# Side-chain changes in a minibinder against RuvC

Target, the crossover junction endodeoxyribonuclease RuvC from Nocardiaceae (possibly one domain of it): MRTVLGIDPGARATGLCVLSGNQIVAHQTITSEGEIFPAERRYVLAVLEAGALLLQIHDVDLVAVETITRPSWHMKGRAAVDPTALLATAEVLGAVLGVDWPVNVTQIRPNRNGSQPLGTYPGELVSAGERRKAGWEARIGGGQLRHARSAYDVARLATKLARRTALTEGNS

Starting minibinder, 75 residues: MTNKEEILAIAKDFSTTGVADPDNVKRLTELYNVEPLDPNSLVDRGIKLMYPQVLVVDERQRAADGDDGRGRRRR

Predicted complex (target, then binder):
Amino acid sequence: MRTVLGIDPGARATGLCVLSGNQIVAHQTITSEGEIFPAERRYVLAVLEAGALLLQIHDVDLVAVETITRPSWHMKGRAAVDPTALLATAEVLGAVLGVDWPVNVTQIRPNRNGSQPLGTYPGELVSAGERRKAGWEARIGGGQLRHARSAYDVARLATKLARRTALTEGNS
Amino acid sequence: MTNKEEILAIAKDFSTTGVADPDNVKRLTELYNVEPLDPNSLVDRGIKLMYPQVLVVDERQRAADGDDGRGRRRR
């Protein structure tokens, strides 16, 4: 059984989620309180500190972090997009990748992580406020738990990929 | 069980429950008074990030930047 730390780096917030098999064990969201770019040292350090602690206390055996796809070439609409958030996210991602983790690190491509209907997430990842809204199961959630939901999706995909690799190599 | 192992077990309990239980806060403070973790480690910093209320004792040590020099207490 794998215990995975999923990380969703972001400019304003980074989500962390620990998944053991299919069970959520812990989650945390680290928020930036200042300017988003350059990423503030205290925000970046808080992400690393939270990840290191979660890894140690939950016996994490795999770190999974969502990457950034290479930006496409300039389109009129994309040229109007402020790149600041992407650059800040890349700074956080780079810091996570630069840690000497005592376990393997796998990179997970963006795949609409955190953007599934709320009914598809474990109850720990849906706030009481979100549950009070009529039809909440079909809603795309927001707020602080959005980042933890993204990290959960990262960890879940990494768990599935690790199981498939183990079956292919005959390793269990 | 070592002091470090008990510190990490309390941190695990907070992480699992999402609650800074007052008994755990008191116990973690006592454990840190006996043998704190390496202050340069990411793990120690992670505990301080998660349990800022536990480290009131360490905040008193930081009061060395205080203007009175801590002359009236330390008992």
């Amino acid at each position: 059984m794998r215990t995975v730390l999923g990380i969703d780096p972001g400019a304003r917030a980074t989500g962390l989620c620990v998944l053991s098999g299919n069970q959520i064990v812990a989650h945390q969201t680290i928020t930036s309180e200042g300017e988003i770019f350059p990423a503030e040292r205290r925000y970046v350090l808080a992400v690393l500190e939270a990840g290191a602690l979660l890894l140690q206390i939950h016996d994490v055996d795999l770190v999974a972090v969502e990457t950034i796809t290479r930006p496409s070439w300039h389109m009129k609409g994309r040229a109007a997009v402020d790149p600041t958030a992407l650059l800040a996210t890349a700074e956080v991602l780079g810091a996570v990748l630069g840690v000497d983790w005592p376990v393997n690190v796998t990179q997970i491509r963006p795949n609409r992580n955190g953007s599934q209907p709320l009914g598809t997430y474990p109850g720990e990842l849906v706030s009481a406020g979100e549950r009070r809204k009529a039809g909440w199961e079909a809603r795309i959630g927001g707020g602080q738990l959005r980042h933890a939901r993204s990290a959960y999706d990262v960890a879940r995909l990494a768990t599935k990929l690790a199981r498939r690799t183990a079956l292919t190599e005959g390793n269990s | 069980m070592t002091n470090k192992e008990e510190i990490l077990a309390i941190a695990k309990d907070f992480s699992t429950t999402g609650v800074a239980d007052p008994d755990n806060v008191k116990r973690l403070t006592e454990l840190y008074n006996v043998e704190p973790l390496d202050p340069n480690s990411l793990v120690d910093r992670g505990i301080k990030l998660m349990y800022p209320q536990v480290l009131v004792v360490d905040e008193r040590q930081r009061a060395a930047d205080g203007d009175d020099g801590r002359g009236r207490r330390r008992r």

The site is mostly helical, running from target Leu45 to His58, with nearby strand and loop residues. It offers nonpolar surface at Ala46, Ala52, Leu53 and Ile57, and a negative charge at Glu49. In the starting binder, helix 1 places Leu8 against target Gln56 and Ile57 and Lys12 against Ile57, while its Ser15 hydrogen-bonds to target His58. Binder helix 3 contributes Leu42, Val43, Arg45, Ile47, Leu49 and Met50.

All structures and all effects on binding described here are computed predictions, not measurements. Each design is made from, and compared with, the best one so far, called the baseline.

1. I47R replaces a helix 3 isoleucine that rests against target Leu53. The design ranks far worse, and the binder can no longer be placed with confidence. A long, charged side chain probably suits this nonpolar surface poorly.

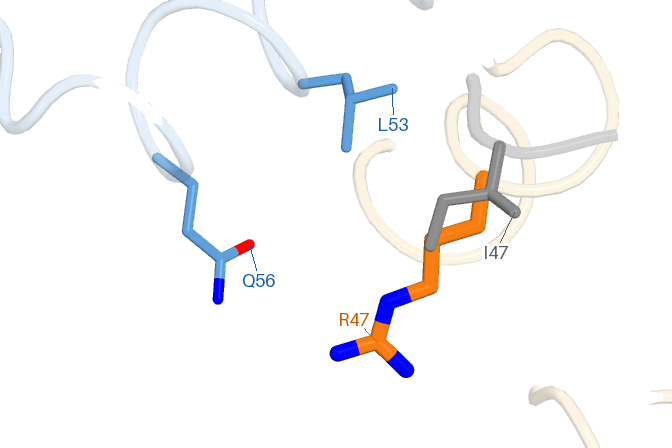
I47R beside target Leu53 and Gln56, with the old side chain in gray, the new one in orange and target residues in blue. Each close-up shows one of several predicted models, with close polar atoms joined by dashes; the text counts only contacts that most of the models share.

2. L49I alters the helix 3 leucine that contacts target Ala46. The modelled interaction gets weaker, and no reliable arrangement of the two chains emerges. Isoleucine is similarly nonpolar, so the likely problem is its branch next to the backbone, which fits a helix less easily.

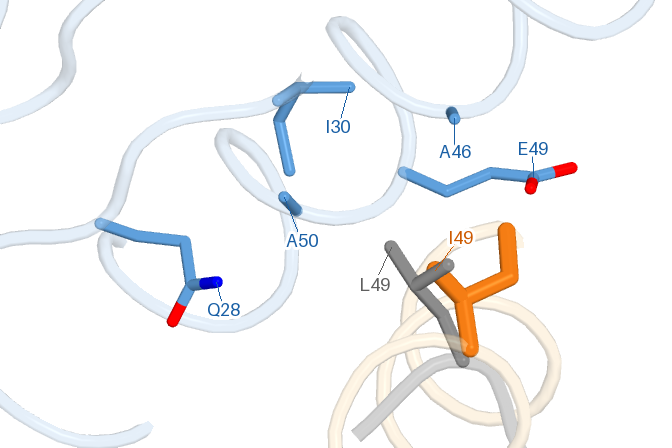
L49I with target Gln28, Ile30, Ala46, Glu49 and Ala50.

3. G46N adds a side chain where binder helix 3 only grazes target Glu49 and Leu53. This design ranks far worse. Its position on the target is uncertain, but glycine may allow a close approach that asparagine obstructs.

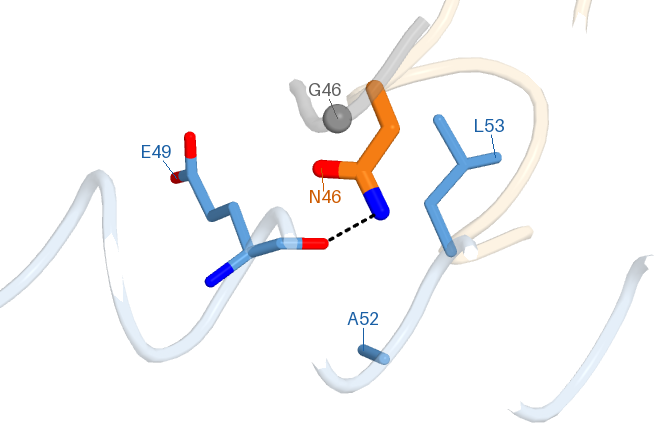
G46N with target Glu49, Ala52 and Leu53.

4. L49R puts arginine in place of the leucine lying against target Ala46. The modelled interaction gets stronger, and the design becomes the baseline. Binder Arg49 keeps that contact and adds a salt bridge to target Glu49. Its long stem plausibly stands in for leucine while its tip complements the target's charge.

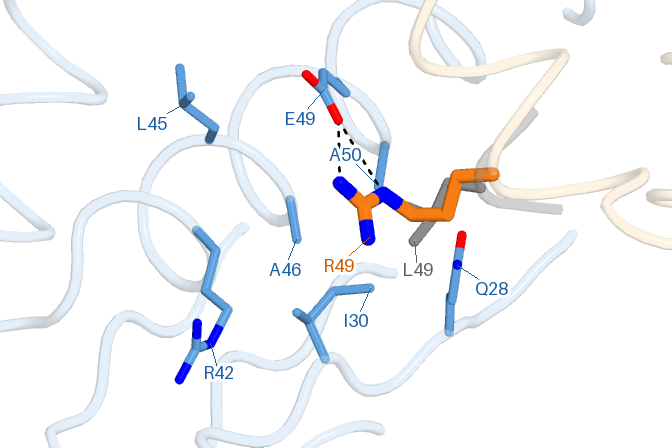
L49R with surrounding target residues, including Arg42, Ala46 and Glu49.

5. A11L/S41D changes a helix 1 alanine that brushes target Leu53 and Ile57, and a loop serine with no consistent target contact. The pair ranks worse. Binder Leu11 only skims target Ile57, and binder Asp41 finds no steady partner. The added bulk brings no added packing, though either change could cause the loss.

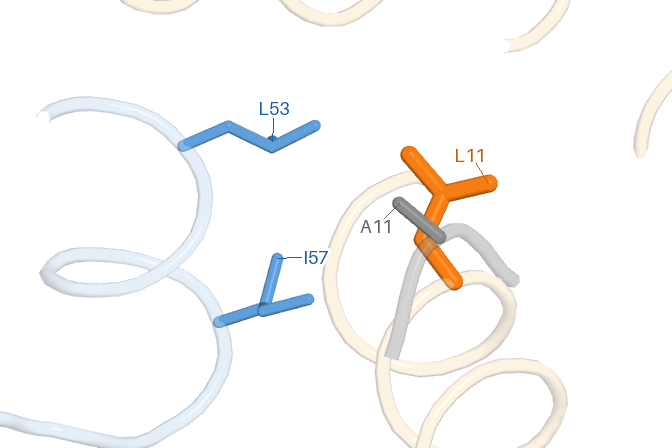
A11L with target Leu53 and Ile57.

6. K12L/R49K replaces the lysine on target Ile57 and the arginine that engages target Ala46 and Glu49. The modelled interaction gets much weaker, leaving no dependable placement. Leucine removes charge and reach from helix 1, while lysine offers fewer hydrogen bonds than arginine, but the two effects cannot be separated.

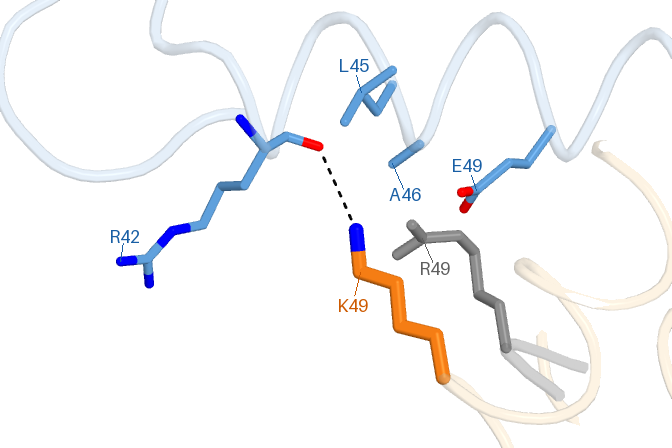
R49K with target Arg42, Leu45, Ala46 and Glu49.

7. D21E lengthens an acidic binder loop residue that has no lasting contact with the target. The ranking is essentially unchanged, and the baseline stays. Glutamate makes no steady contact either, consistent with a conservative change outside the interface.

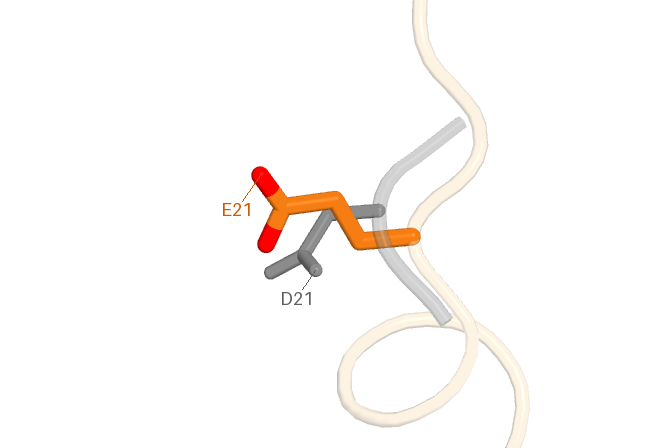
D21E, with no target residue near enough to be drawn.

8. K12G removes the helix 1 side chain that lies on target Ile57. The result ranks far worse and has no convincing position on the target. Lost packing is one likely cause, and glycine's flexibility may also loosen the helix.

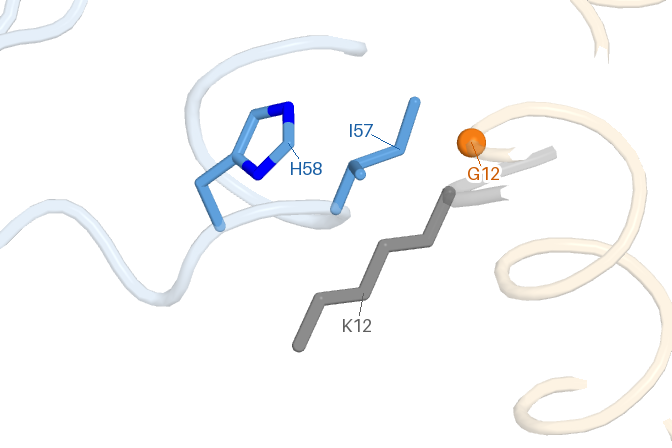
K12G with target Ile57 and His58.

9. P36E/D58Y changes a binder loop proline and a helix 3 aspartate, neither in steady contact with the target. The modelled interaction gets much stronger, and both changes join L49R in the baseline. Neither new residue touches the target consistently, but contacts shift elsewhere. Binder Ala11 now packs against target Ile57. Binder Leu42 loses its packing with target Glu49, binder Ile47 loosens from target Leu53, and binder Arg49 gives up its salt bridge. These contacts do not explain the gain. An indirect effect on the binder's shape or seating is possible, and neither change can be credited alone.

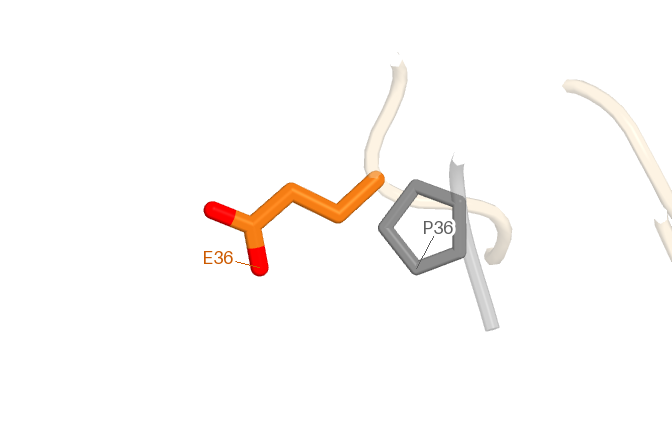
P36E, with no target residue close enough to appear.

10. K4Y/T16R changes two helix 1 residues: a lysine without a regular target partner and a threonine that lightly touches target Val25 and His58. The design ranks about the same and is not kept. Binder Arg16 packs against target His58, while binder Tyr4 makes no stable contact. An extra contact at this edge apparently need not improve the design.

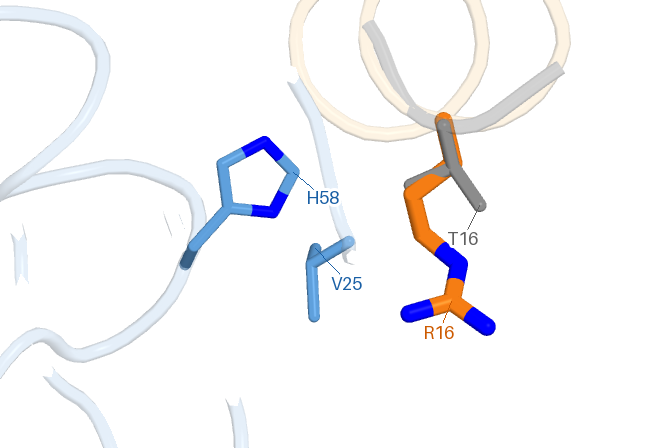
T16R with target Val25 and His58.

11. A11L, now on its own, enlarges the alanine that sits against target Ile57 in the current baseline. The modelled interaction gets much weaker. Despite its size, leucine makes only glancing contact with target Leu53 and Ile57. A small side chain here probably lets helix 1 settle close to the target, which also fits design 5.

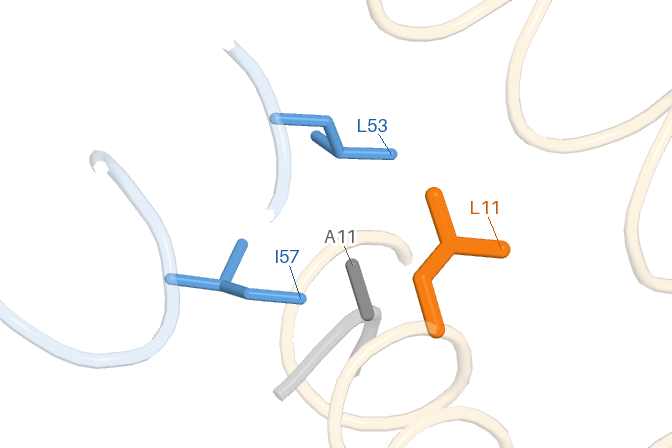
A11L as a single change, with target Leu53 and Ile57.

12. R45K/I47T replaces an arginine that packs and forms a salt bridge with target Glu49, and an isoleucine that now only grazes target Leu53. The combination ranks far worse. The binder shifts, its Lys45 still touching target Glu49 but without the salt bridge, and its Thr47 remaining marginal against target Leu53. The lost charge pairing is a plausible cause, although threonine's polarity and weaker preference for helices may contribute.

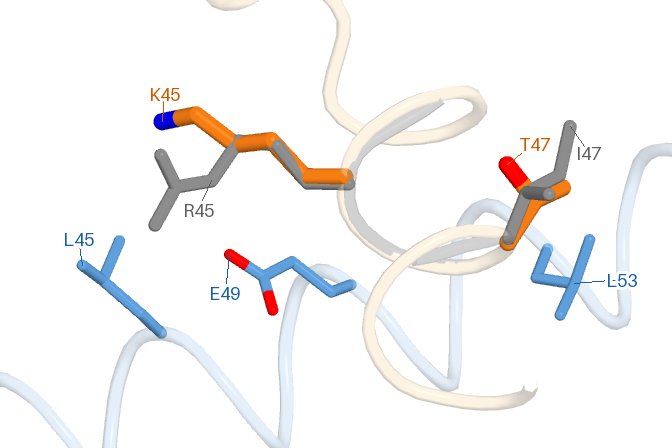
R45K/I47T with target Leu45, Glu49 and Leu53.

13. L42M exchanges the helix 3 leucine nestled against target Leu48, Ala52 and Val99. The modelled interaction holds about level, and leucine stays in the baseline. Methionine lies against target Glu49 instead, suggesting that a flexible nonpolar residue of similar size can find comparable packing.

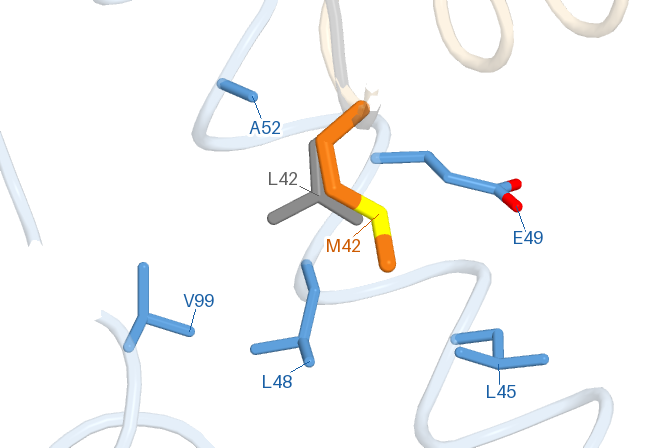
L42M with target Leu45, Leu48, Glu49, Ala52 and Val99.

14. M50F substitutes an aromatic ring for the helix 3 methionine on target Leu53. It ranks far worse. The ring contacts target Gln28, Ile30, Ala46, Glu49 and Ala50, binder Tyr51 takes over at target Leu53, and binder Arg49 regains its salt bridge. Binder Ala11, however, loses its packing against target Ile57. The rigid ring may reseat the binder at the expense of helix 1, a cost that the new contacts do not repay.

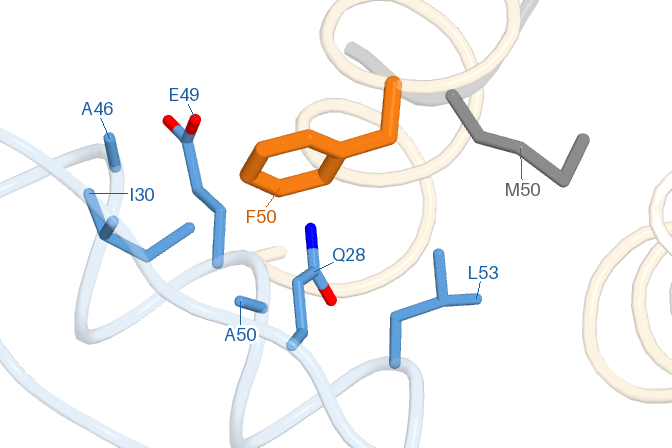
M50F with target Gln28, Ile30, Ala46, Glu49, Ala50 and Leu53.

15. K12Y/G46Y places tyrosines at the lysine contacting target Ile57 and the glycine skimming target Glu49 and Leu53. The modelled interaction becomes far weaker, with no trustworthy placement. Crowding at binder position 46 would agree with design 3, but losing the lysine could matter as well.

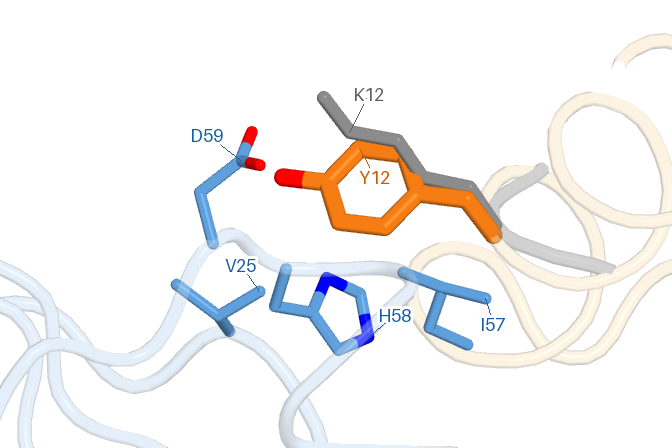
K12Y laid onto the baseline's pose, with target Val25, Ile57, His58 and Asp59.

16. T16S trims a methyl group from the helix 1 threonine in faint contact with target Val25 and His58. The ranking hardly moves, and the baseline is retained. Serine touches the same residues just as lightly, so the methyl group seems to contribute little.

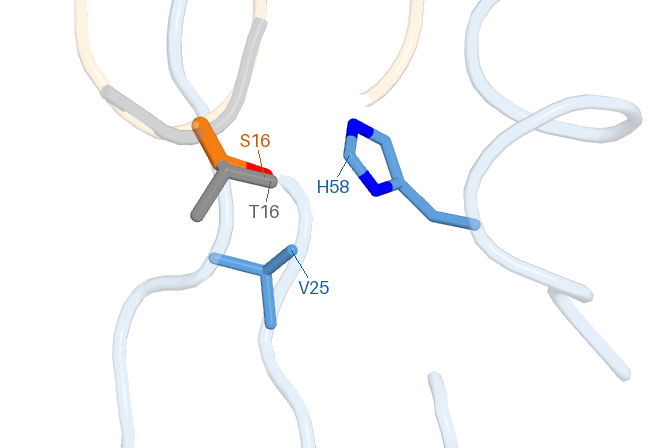
T16S with target Val25 and His58.

17. L42W/R45Y replaces the leucine on target Leu48, Ala52 and Val99 and the arginine paired with target Glu49. The design ranks far worse. Tryptophan contacts target Leu45, Leu48 and Glu49, while tyrosine lies against Glu49 but cannot form a salt bridge. The lost pairing echoes design 12, although the bulk of tryptophan may also be responsible.

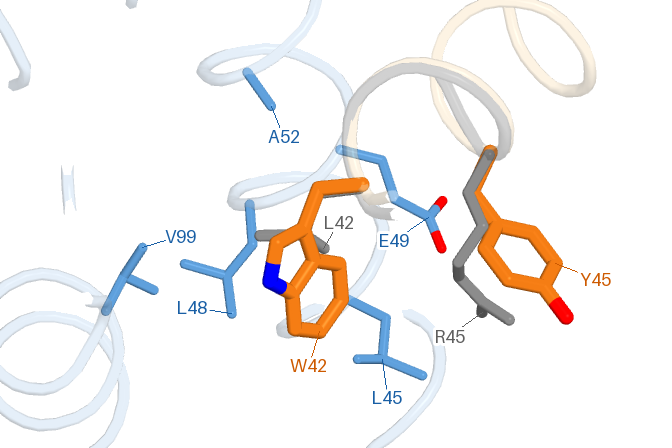
L42W/R45Y with target Leu45, Leu48, Glu49, Ala52 and Val99.

The best overall is design 9, carrying P36E/L49R/D58Y. It ranks far better than the start, and its interface is predicted with confidence.

Final sequence: MTNKEEILAIAKDFSTTGVADPDNVKRLTELYNVEELDPNSLVDRGIKRMYPQVLVVYERQRAADGDDGRGRRRR

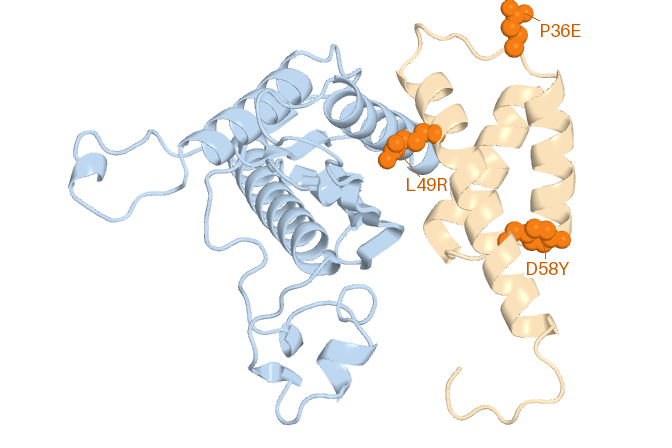
The final complex, with the target in pale blue, the binder in pale orange and the side chains changed by P36E/L49R/D58Y as orange spheres.

The predictions favor a binder that lays two helices closely against this site. On helix 1, binder Leu8, Ala11 and Lys12 gather around target Ile57, and binder Ser15 hydrogen-bonds to target His58. Position 11 does best small, and every design that replaces Lys12 ranks far worse.

On helix 3, the predictions favor medium-sized nonpolar side chains: leucine or methionine at binder position 42, Val43 against target Ala52 and Gln56, and binder Met50 against target Leu53. They also favor arginines near target Glu49. Binder Arg45 supplies the final salt bridge, though it is only ever changed alongside another residue. Binder Arg49 ranks better than leucine and rests on target Ala46, but its own salt bridge does not persist. Outside the interface, P36E/D58Y is favored as a pair, for reasons the contacts leave open.

The binder changes to avoid, by these predictions, are leucine at 11, glycine at 12, added bulk at Gly46, arginine at 47, isoleucine at 49 and phenylalanine at 50, along with the pairs R45K/I47T and L42W/R45Y. Close fit and a complementary charge appear to count for more than larger side chains or extra contacts.